Side-chain swaps in a minibinder against a Caballeronia nucleotidyltransferase family protein

Target sequence: MPETLRLKPSSALEAHRDDIRRIVAAHHAANVRVFGSALRGEDSQTSGIDILVDALPGATRLDLGAIQVELEELLGVRVDVLTS

Starting binder sequence: NNLSKEEIEGILRKIYAKEIKELVKKILKLPEASEKDKEEAEKMLEEVLKDKSITAKELLKNVKTLQFVLDDILGEEERKEKIRKAKEIEKLLQ

Computed backbone of the complex, before any changes:
């Protein structure tokens, strides 16, 4: 048996919606938006999730890094975090 | 003979703290790094050295976060292009 059931990126996002918002808010960002191939059918299982956030005043490159690392841990897939 | 969970935790904390020191030194040497990047990296290192209650798991997150910062500084043009494409896609979805 595989180690775990692997969720599609879209299913992982739905399952963890509140935790995603909490993590993003904890690191001085807001307005989480998902885009890219995972939700449009252009991706393979090896593709990650592209997330765009709005940086709030005082947000740093370290904040973006923390969001990405924590979301990857939460979701179990690669996450690319970008600011608008 | 066998290491306890607490002993393994302590070993991991030392390894990750050392990795954090090395990553911060790399960021400080980068001419591409802004003053803010350097200040924030130094602040994280200072917190890691002062707060012995930080878990090995959290230190590992700090290692990965610093690796993101280093990679993002070095790939700034690629990041800007990625952001531009994301905004174009967002505009089309409206």
């Amino acid at each position: 048996m595989p180690e775990t059931l692997r969720l599609k990126p879209s299913s992982a996002l739905e399952a963890h919606r509140d935790d995603i918002r909490r993590i993003v808010a904890a690191h001085h960002a807001a307005n989480v938006r998902v885009f890219g191939s995972a939700l449009r059918g252009e991706d393979s299982q090896t593709s990650g999730i592209d997330i765009l956030v709005d940086a709030l005043p005082g947000a740093t490159r370290l904040d973006l890094g923390a969001i990405q690392v924590e979301l990857e841990e939460l979701l179990g897939v690669r996450v690319d975090v970008l600011t608008s | 003979n066998n290491l306890s969970k607490e002993e393994i935790e302590g070993i991991l904390r030392k390894i990750y703290a050392k990795e954090i020191k090395e990553l911060v030194k790399k960021i400080l040497k980068l001419p591409e790094a802004s003053e803010k990047d350097k200040e924030e990296a130094e602040k994280m290192l200072e917190e890691v050295l002062k707060d012995k209650s930080i878990t090995a798991k959290e230190l590992l997150k700090n290692v990965k976060t610093l690796q993101f910062v280093l990679d993002d500084i070095l790939g700034e043009e690629e990041r800007k292009e990625k952001i531009r494409k994301a905004k174009e896609i967002e505009k089309l979805l409206q």

The target is a nucleotidyltransferase family protein from an unclassified Caballeronia, and the sequence shown may be a single domain of it. The binder is a 94-residue minibinder. All structures and effects on binding described here are inferred by computation, and none has been observed in an experiment.

Much of the site lies along a target helix that carries R61, L62, L64, G65, Q68, V69 and E73, with T60 just before it. Nearby are the target's strand residues D80 and L82 and a loop bearing R33 and F35. The binder's third helix runs along the target helix and reaches L82, its second helix meets target residues 60 to 62, and its C-terminal tail extends toward the loop. Each variant is made from the best design so far and compared with it. Swaps always refer to binder residues.

The first variant, K64V/I89V, is predicted to weaken binding. In the starting design, K64 on the binder's third helix rests against target V69, and I89 in the tail lies against target F35. Valine shortens both side chains, which could leave them out of reach of their partners. The variant has no reliable modelled placement on the target, however, so its contacts are unknown and the loss cannot be assigned to either swap.

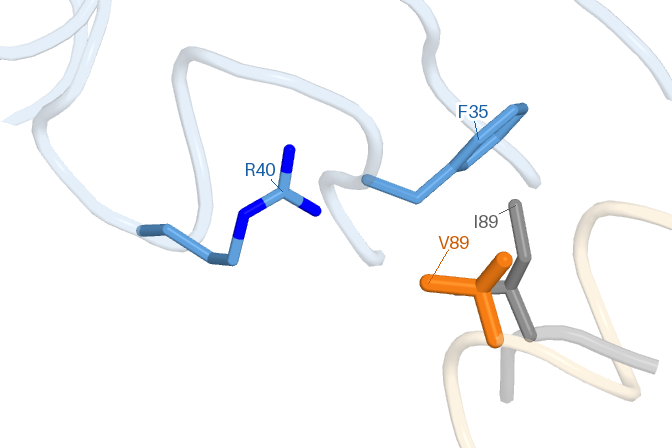
The I89V swap near target F35 and R40, with the old side chain in gray, the new one in orange and the target's residues in blue. In every panel, a dashed line is a polar contact in that particular model; a bond that most other predictions lack is treated as absent in the text.

T65W gives a large predicted loss. Binder T65, on the third helix, sits against target L62 and G65. Glycine has no side chain, so a partner helix can approach it closely, and threonine is small enough to permit that. The calculation finds no convincing arrangement with tryptophan, and the likely reason is that its double ring does not fit between the helices.

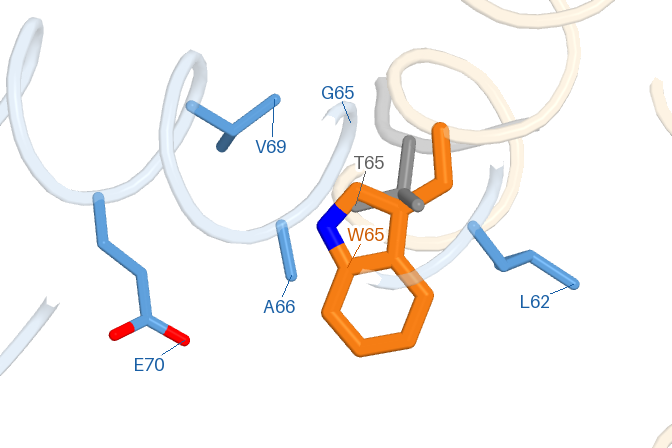
The T65W swap with target L62, G65, A66, V69 and E70.

K64N/R79W is strongly disfavored by the calculation. Both positions are on the binder's third helix, where K64 touches target V69 and R79 touches target L82. Lysine and arginine have long, flexible stems that can cover a hydrophobic residue while their charged tips stay in water. Neither the short asparagine nor the rigid tryptophan offers that combination. With no dependable model of this complex, either swap or both could be responsible.

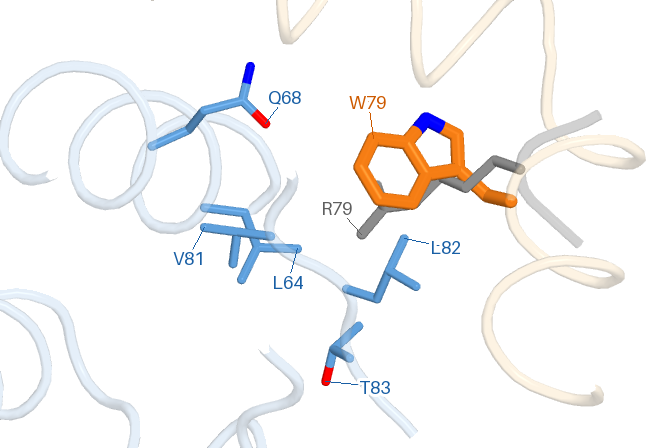
The R79W swap with target L64, Q68, V81, L82 and T83.

A41R/D72L is expected to hurt binding badly. A41, on the binder's second helix, only grazes target L62, while D72 on the third helix lies against target R61 and forms a salt bridge with it. The swaps remove a negative partner for that arginine and add a bulky positive residue near the neighboring leucine. Both are plausible liabilities, but the variant's position on the target is too uncertain to tell them apart.

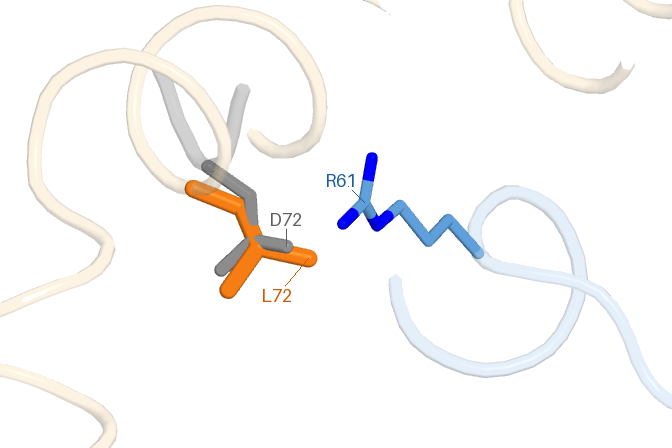
The D72L swap beside target R61.

With F68L, the result is a predicted loss. The phenylalanine on the binder's third helix spans target L64, G65 and Q68. Leucine still meets G65 and Q68 but no longer reaches L64, and binder R79 also loses its contact with target L82. Since both side chains are hydrophobic, the comparison suggests that the size and flat shape of the ring matter here. The starting design remains the best so far.

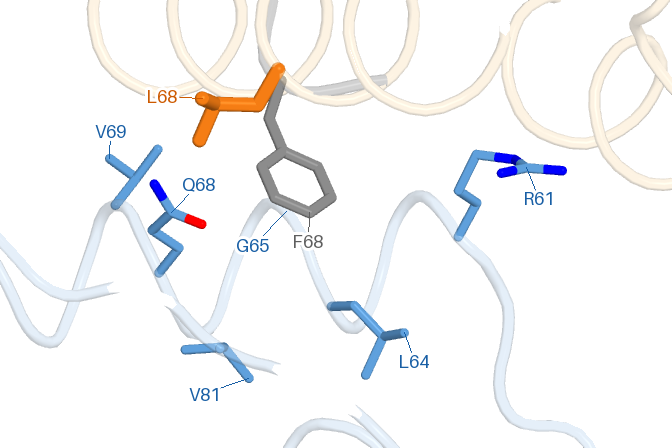
The F68L swap with target R61, L64, G65, Q68, V69 and V81.

L93A is predicted to strengthen binding. The position is near the end of the binder's tail, and neither leucine nor alanine makes a lasting contact with the target. Elsewhere, binder K82 gains a salt bridge to target D50, while binder E90 loses one to target R33. Trimming an unused hydrophobic side chain may let the tail settle differently, though the contacts do not clearly explain the gain. L93A is carried forward in the new best design so far.

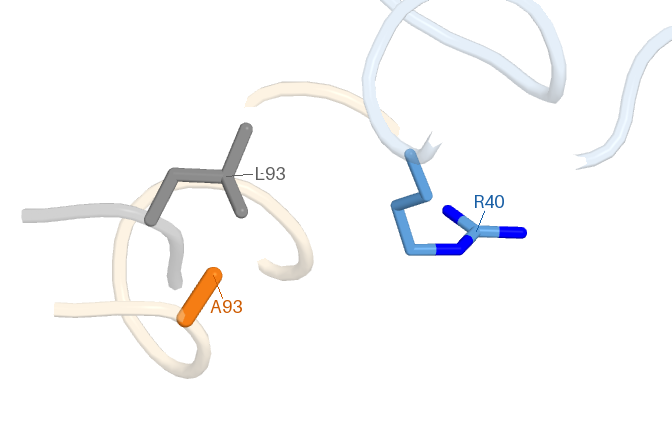
The L93A swap, shown with target R40.

D37N brings a large predicted loss. D37, on the binder's second helix, forms a salt bridge with target R61, whereas asparagine only brushes that arginine. The two side chains are almost the same size and shape, so this is a fairly clean test of charge, and it suggests that R61 needs a negative partner here. In the tail, binder K87 gains contact with target S84 and binder E90 recovers its bridge to target R33, but these do not compensate.

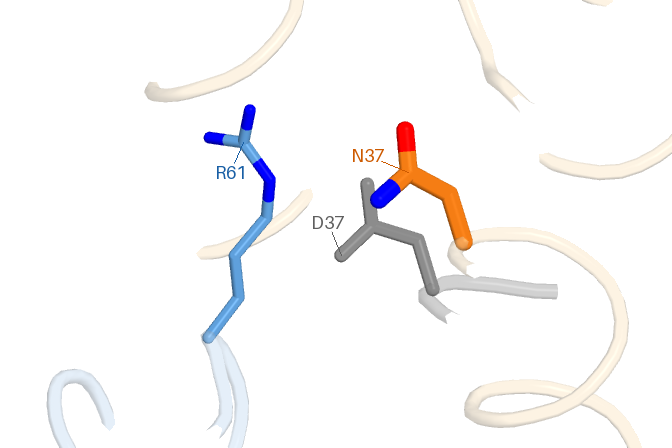
The D37N swap beside target R61.

The calculation disfavors E40M/K87L. E40, on the binder's second helix, touches target T60 and L62, and methionine keeps only the L62 contact. In the tail, K87 makes marginal contact with target S84, while its leucine replacement settles against target L52. The new hydrophobic pairing looks attractive, yet the variant as a whole fares worse. Losing T60 may contribute, although neither swap is tested alone.

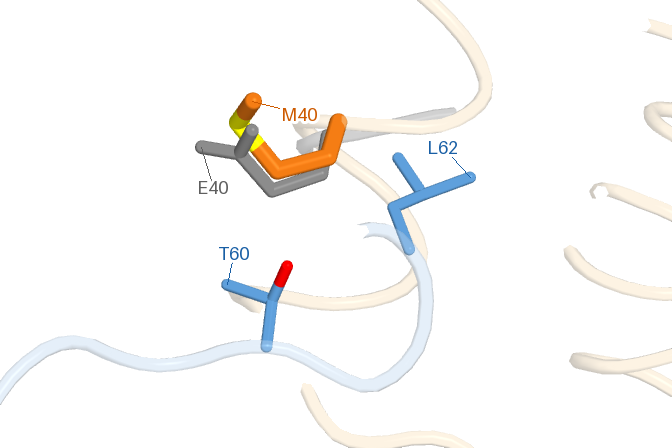
The E40M swap with target T60 and L62.

D72W is expected to hurt binding. The aspartate's salt bridge to target R61 disappears, while the tryptophan lies against R61 and spreads onto target L64, L82 and T83. Binder I73 loses its contact with R61. The binder's tail gains contacts, from K87 to target S84 and from E90 to target R33, including a salt bridge. Even so, the wider coverage apparently does not repay the loss of a charge partner for R61.

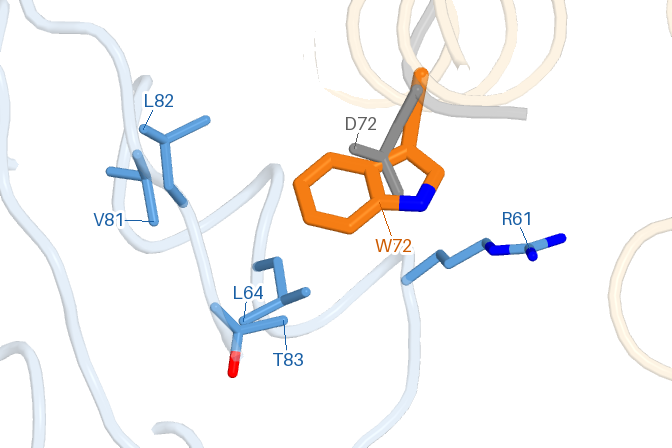
The D72W swap with target R61, L64, V81, L82 and T83.

D37A/I73T is predicted to weaken binding greatly. Alanine at binder position 37 gives up the salt bridge to target R61 and only skims target T60 and L62. On the third helix, threonine touches R61 just as I73 does. Binder E40 gains a hydrogen bond to target T60 but also comes close to target D63, a like charge. The missing bridge is the natural suspect, given D37N, although this variant by itself cannot separate the swaps.

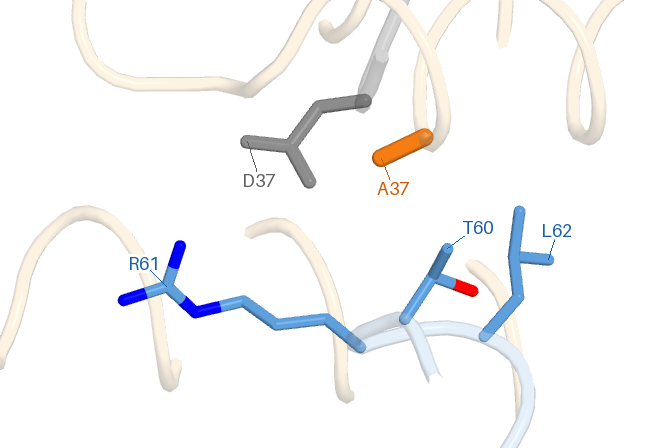
The D37A swap with target T60, R61 and L62.

K61L leaves predicted binding essentially unchanged. Binder K61, on the third helix, rests against target V69, and leucine does the same. Farther away, the salt bridge between binder K82 and target D50 is lost. A nonpolar stretch of side chain seems sufficient for the V69 contact, whether it comes from leucine or from the stem of lysine. The swap is not kept, and L93A alone is still the best design so far.

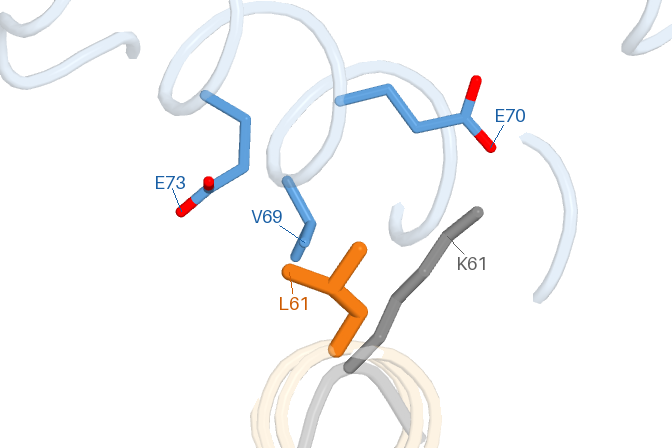
The K61L swap with target V69, E70 and E73.

For M44S/D72F, the calculation predicts a loss. Position 44 on the binder's second helix has only a glancing contact with target L62, as either methionine or serine. Phenylalanine at binder position 72 lies against target R61 and L64 but cannot form the aspartate's salt bridge. M44S may contribute, yet the result fits the other variants at position 72, where leucine and tryptophan also remove the charge and also come with predicted losses.

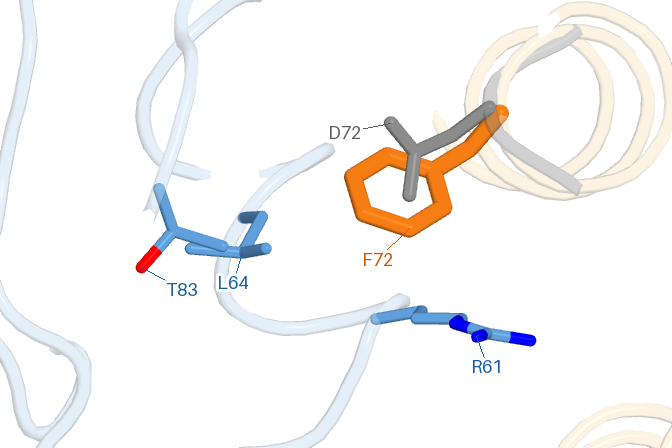
The D72F swap with target R61, L64 and T83.

F68T is disfavored by the calculation. Like leucine, threonine keeps the contacts with target G65 and Q68 and falls short of target L64. The effect spreads along the binder's third helix, as K61 loses contact with target V69 and T65 loses contact with target L62. One reading is that the phenylalanine both covers its own patch and helps seat the helix for its neighbors.

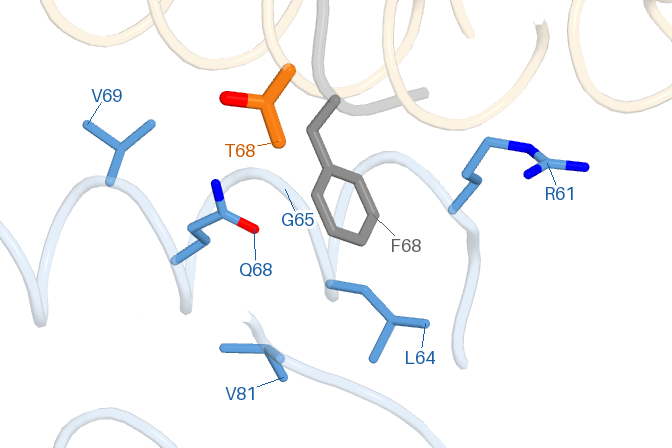
The F68T swap with target R61, L64, G65, Q68, V69 and V81.

A large predicted loss follows from F68M/V69I. Methionine preserves the phenylalanine's contacts with target L64, G65 and Q68. Binder V69 touches target R61 and L62, but the larger isoleucine retains only R61, and the binder shifts on the target. Binder K36 loses target T60, and binder E40 trades target T60 and L62 for R61, while binder K57 and L60 move against target V69. Crowding by isoleucine or loss of the ring could each cause the displacement. Reaching L64 is evidently no guarantee of a good fit.

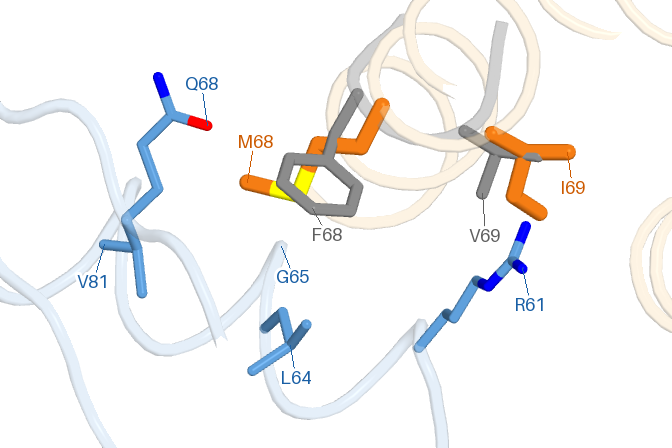
The F68M/V69I swaps, with the old binder laid onto the new pose, and target R61, L64, G65, Q68 and V81.

I73N is predicted to weaken binding. Binder I73 lies against target R61, and asparagine keeps that contact and adds a hydrogen bond. In the tail, binder K87 gains contact with target S84, and binder E90 with target F35. These additions do not explain the loss. One possibility is that asparagine suits the helix poorly, or that its hydrogen bond gains little over those it would make with water.

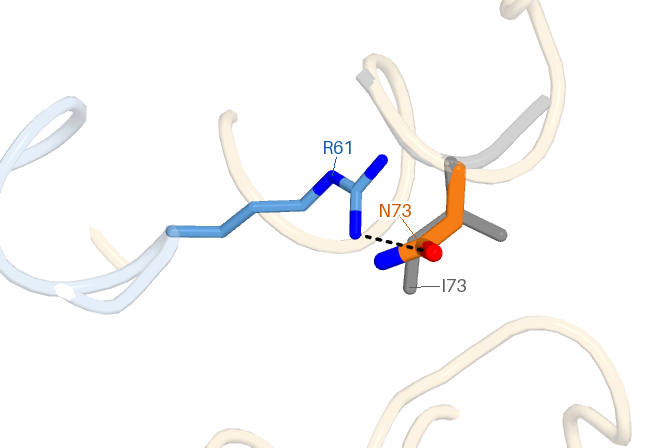
The I73N swap beside target R61.

I73T on its own gives a predicted gain. Threonine stays against target R61, and binder E40 loses its contact with target T60, so the contacts offer no obvious cause. Unlike asparagine, threonine keeps isoleucine's branched shape and a methyl group, and its smaller size and hydroxyl may suit the space beside a charged arginine. The result also points to D37A as the source of the large predicted loss in D37A/I73T. The best design so far is now I73T/L93A.

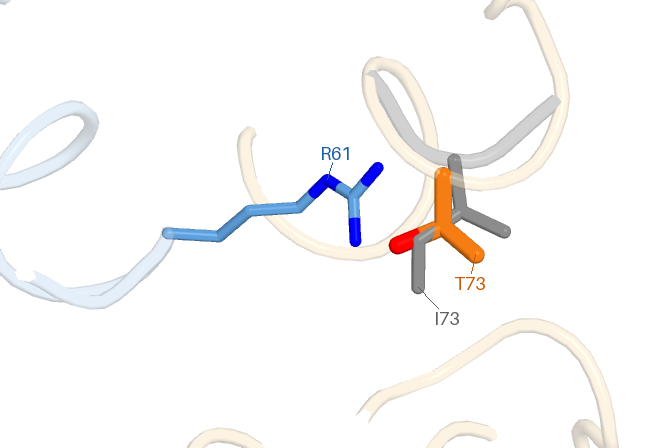
The I73T swap beside target R61.

K87E/Q94N is expected to help binding. Both swaps are in the binder's tail. K87 only brushes target L52 and S84, and glutamate has no persistent contact there. At the very end of the chain, Q94 has no lasting partner, while asparagine lightly touches target R17 and R21. Binder K36 gains contact with target G58, binder E40 regains target T60, and binder I89 reaches target R33, although binder K82 leaves target L82. A more negative tail may sit better near the target's arginines, but neither swap can be credited alone. Both are carried forward.

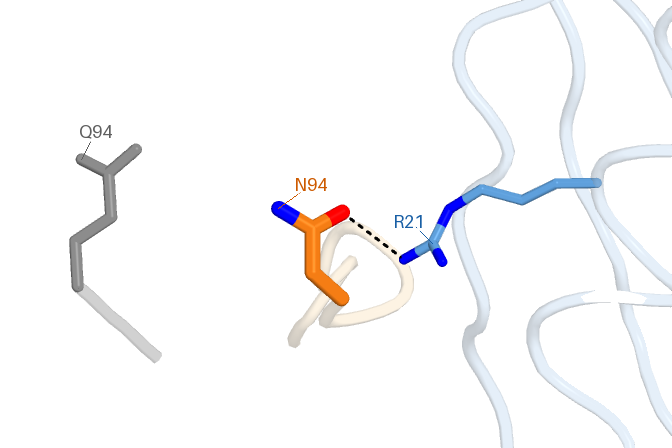
The Q94N swap near target R21, with the old binder laid onto the new pose.

A41S is about neutral for predicted binding. Alanine and serine both only graze target L62, and binder E40 again loses its contact with target T60. This spot on the binder's second helix seems to accept either small residue, with no new partner for the hydroxyl. The swap is not kept.

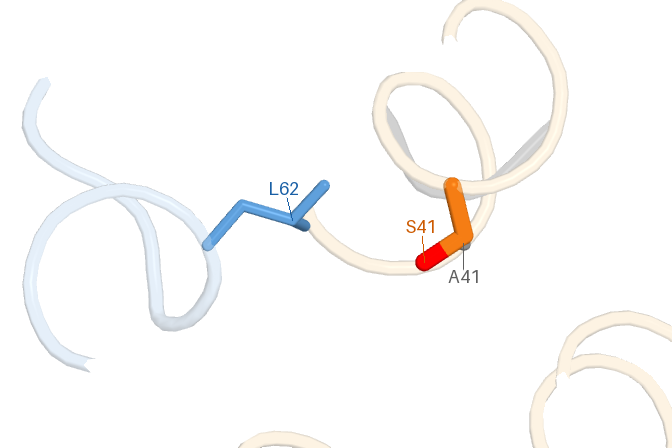
The A41S swap beside target L62.

The best design overall is I73T/K87E/L93A/Q94N, a large predicted gain over the start, and its interface is modelled with confidence.

Final binder sequence: NNLSKEEIEGILRKIYAKEIKELVKKILKLPEASEKDKEEAEKMLEEVLKDKSITAKELLKNVKTLQFVLDDTLGEEERKEKIRKAEEIEKLAN

In this model, target R61 forms salt bridges with binder D37, D72 and E76. Binder K82 bridges to target D50 and D80, and binder K57 and K61 to target E73. The tail lies along the target, with backbone hydrogen bonds from binder E90 to target V34 and from binder L92 to target V32. The L92 side chain rests among target R17, I20, R21 and V32, and the backbone of binder A93 hydrogen-bonds to R17 and R21.

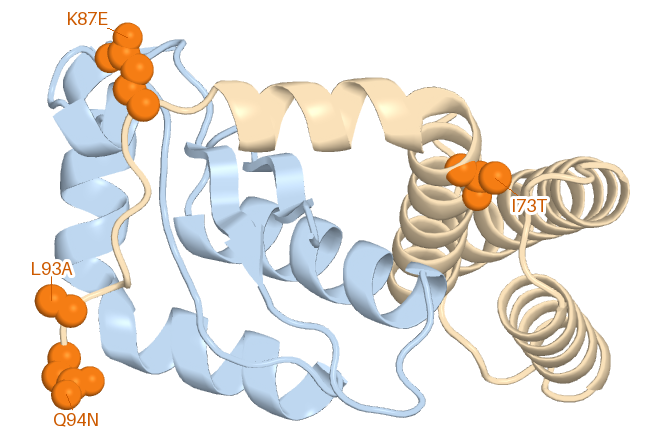
The whole final complex, with the target in pale blue, the binder in pale orange and the side chains that differ from the start as orange spheres.

For this target, the predictions favor negative charge around R61, supplied by aspartates at binder positions 37 and 72. They disfavor neutral replacements there, even large ones that cover more surface. Beside the same arginine, binder position 73 does better with threonine than with isoleucine or asparagine. Along the target helix, the calculations favor phenylalanine at binder position 68 to cover target L64, G65 and Q68, and a small residue such as threonine at binder position 65, where tryptophan should be avoided. Valine at binder position 69 and lysine at 64 are best retained, though their replacements are tested only in pairs.

Binder position 61 accepts lysine or leucine, and position 41 accepts alanine or serine. In the binder's tail, the predictions favor alanine at 93 and the combination of glutamate at 87 with asparagine at 94, in a design whose I89 and L92 provide nonpolar contact. Above all, they favor keeping the charge pairing at target R61 and the close fit between the helices, and avoiding swaps that give up either for extra contacts.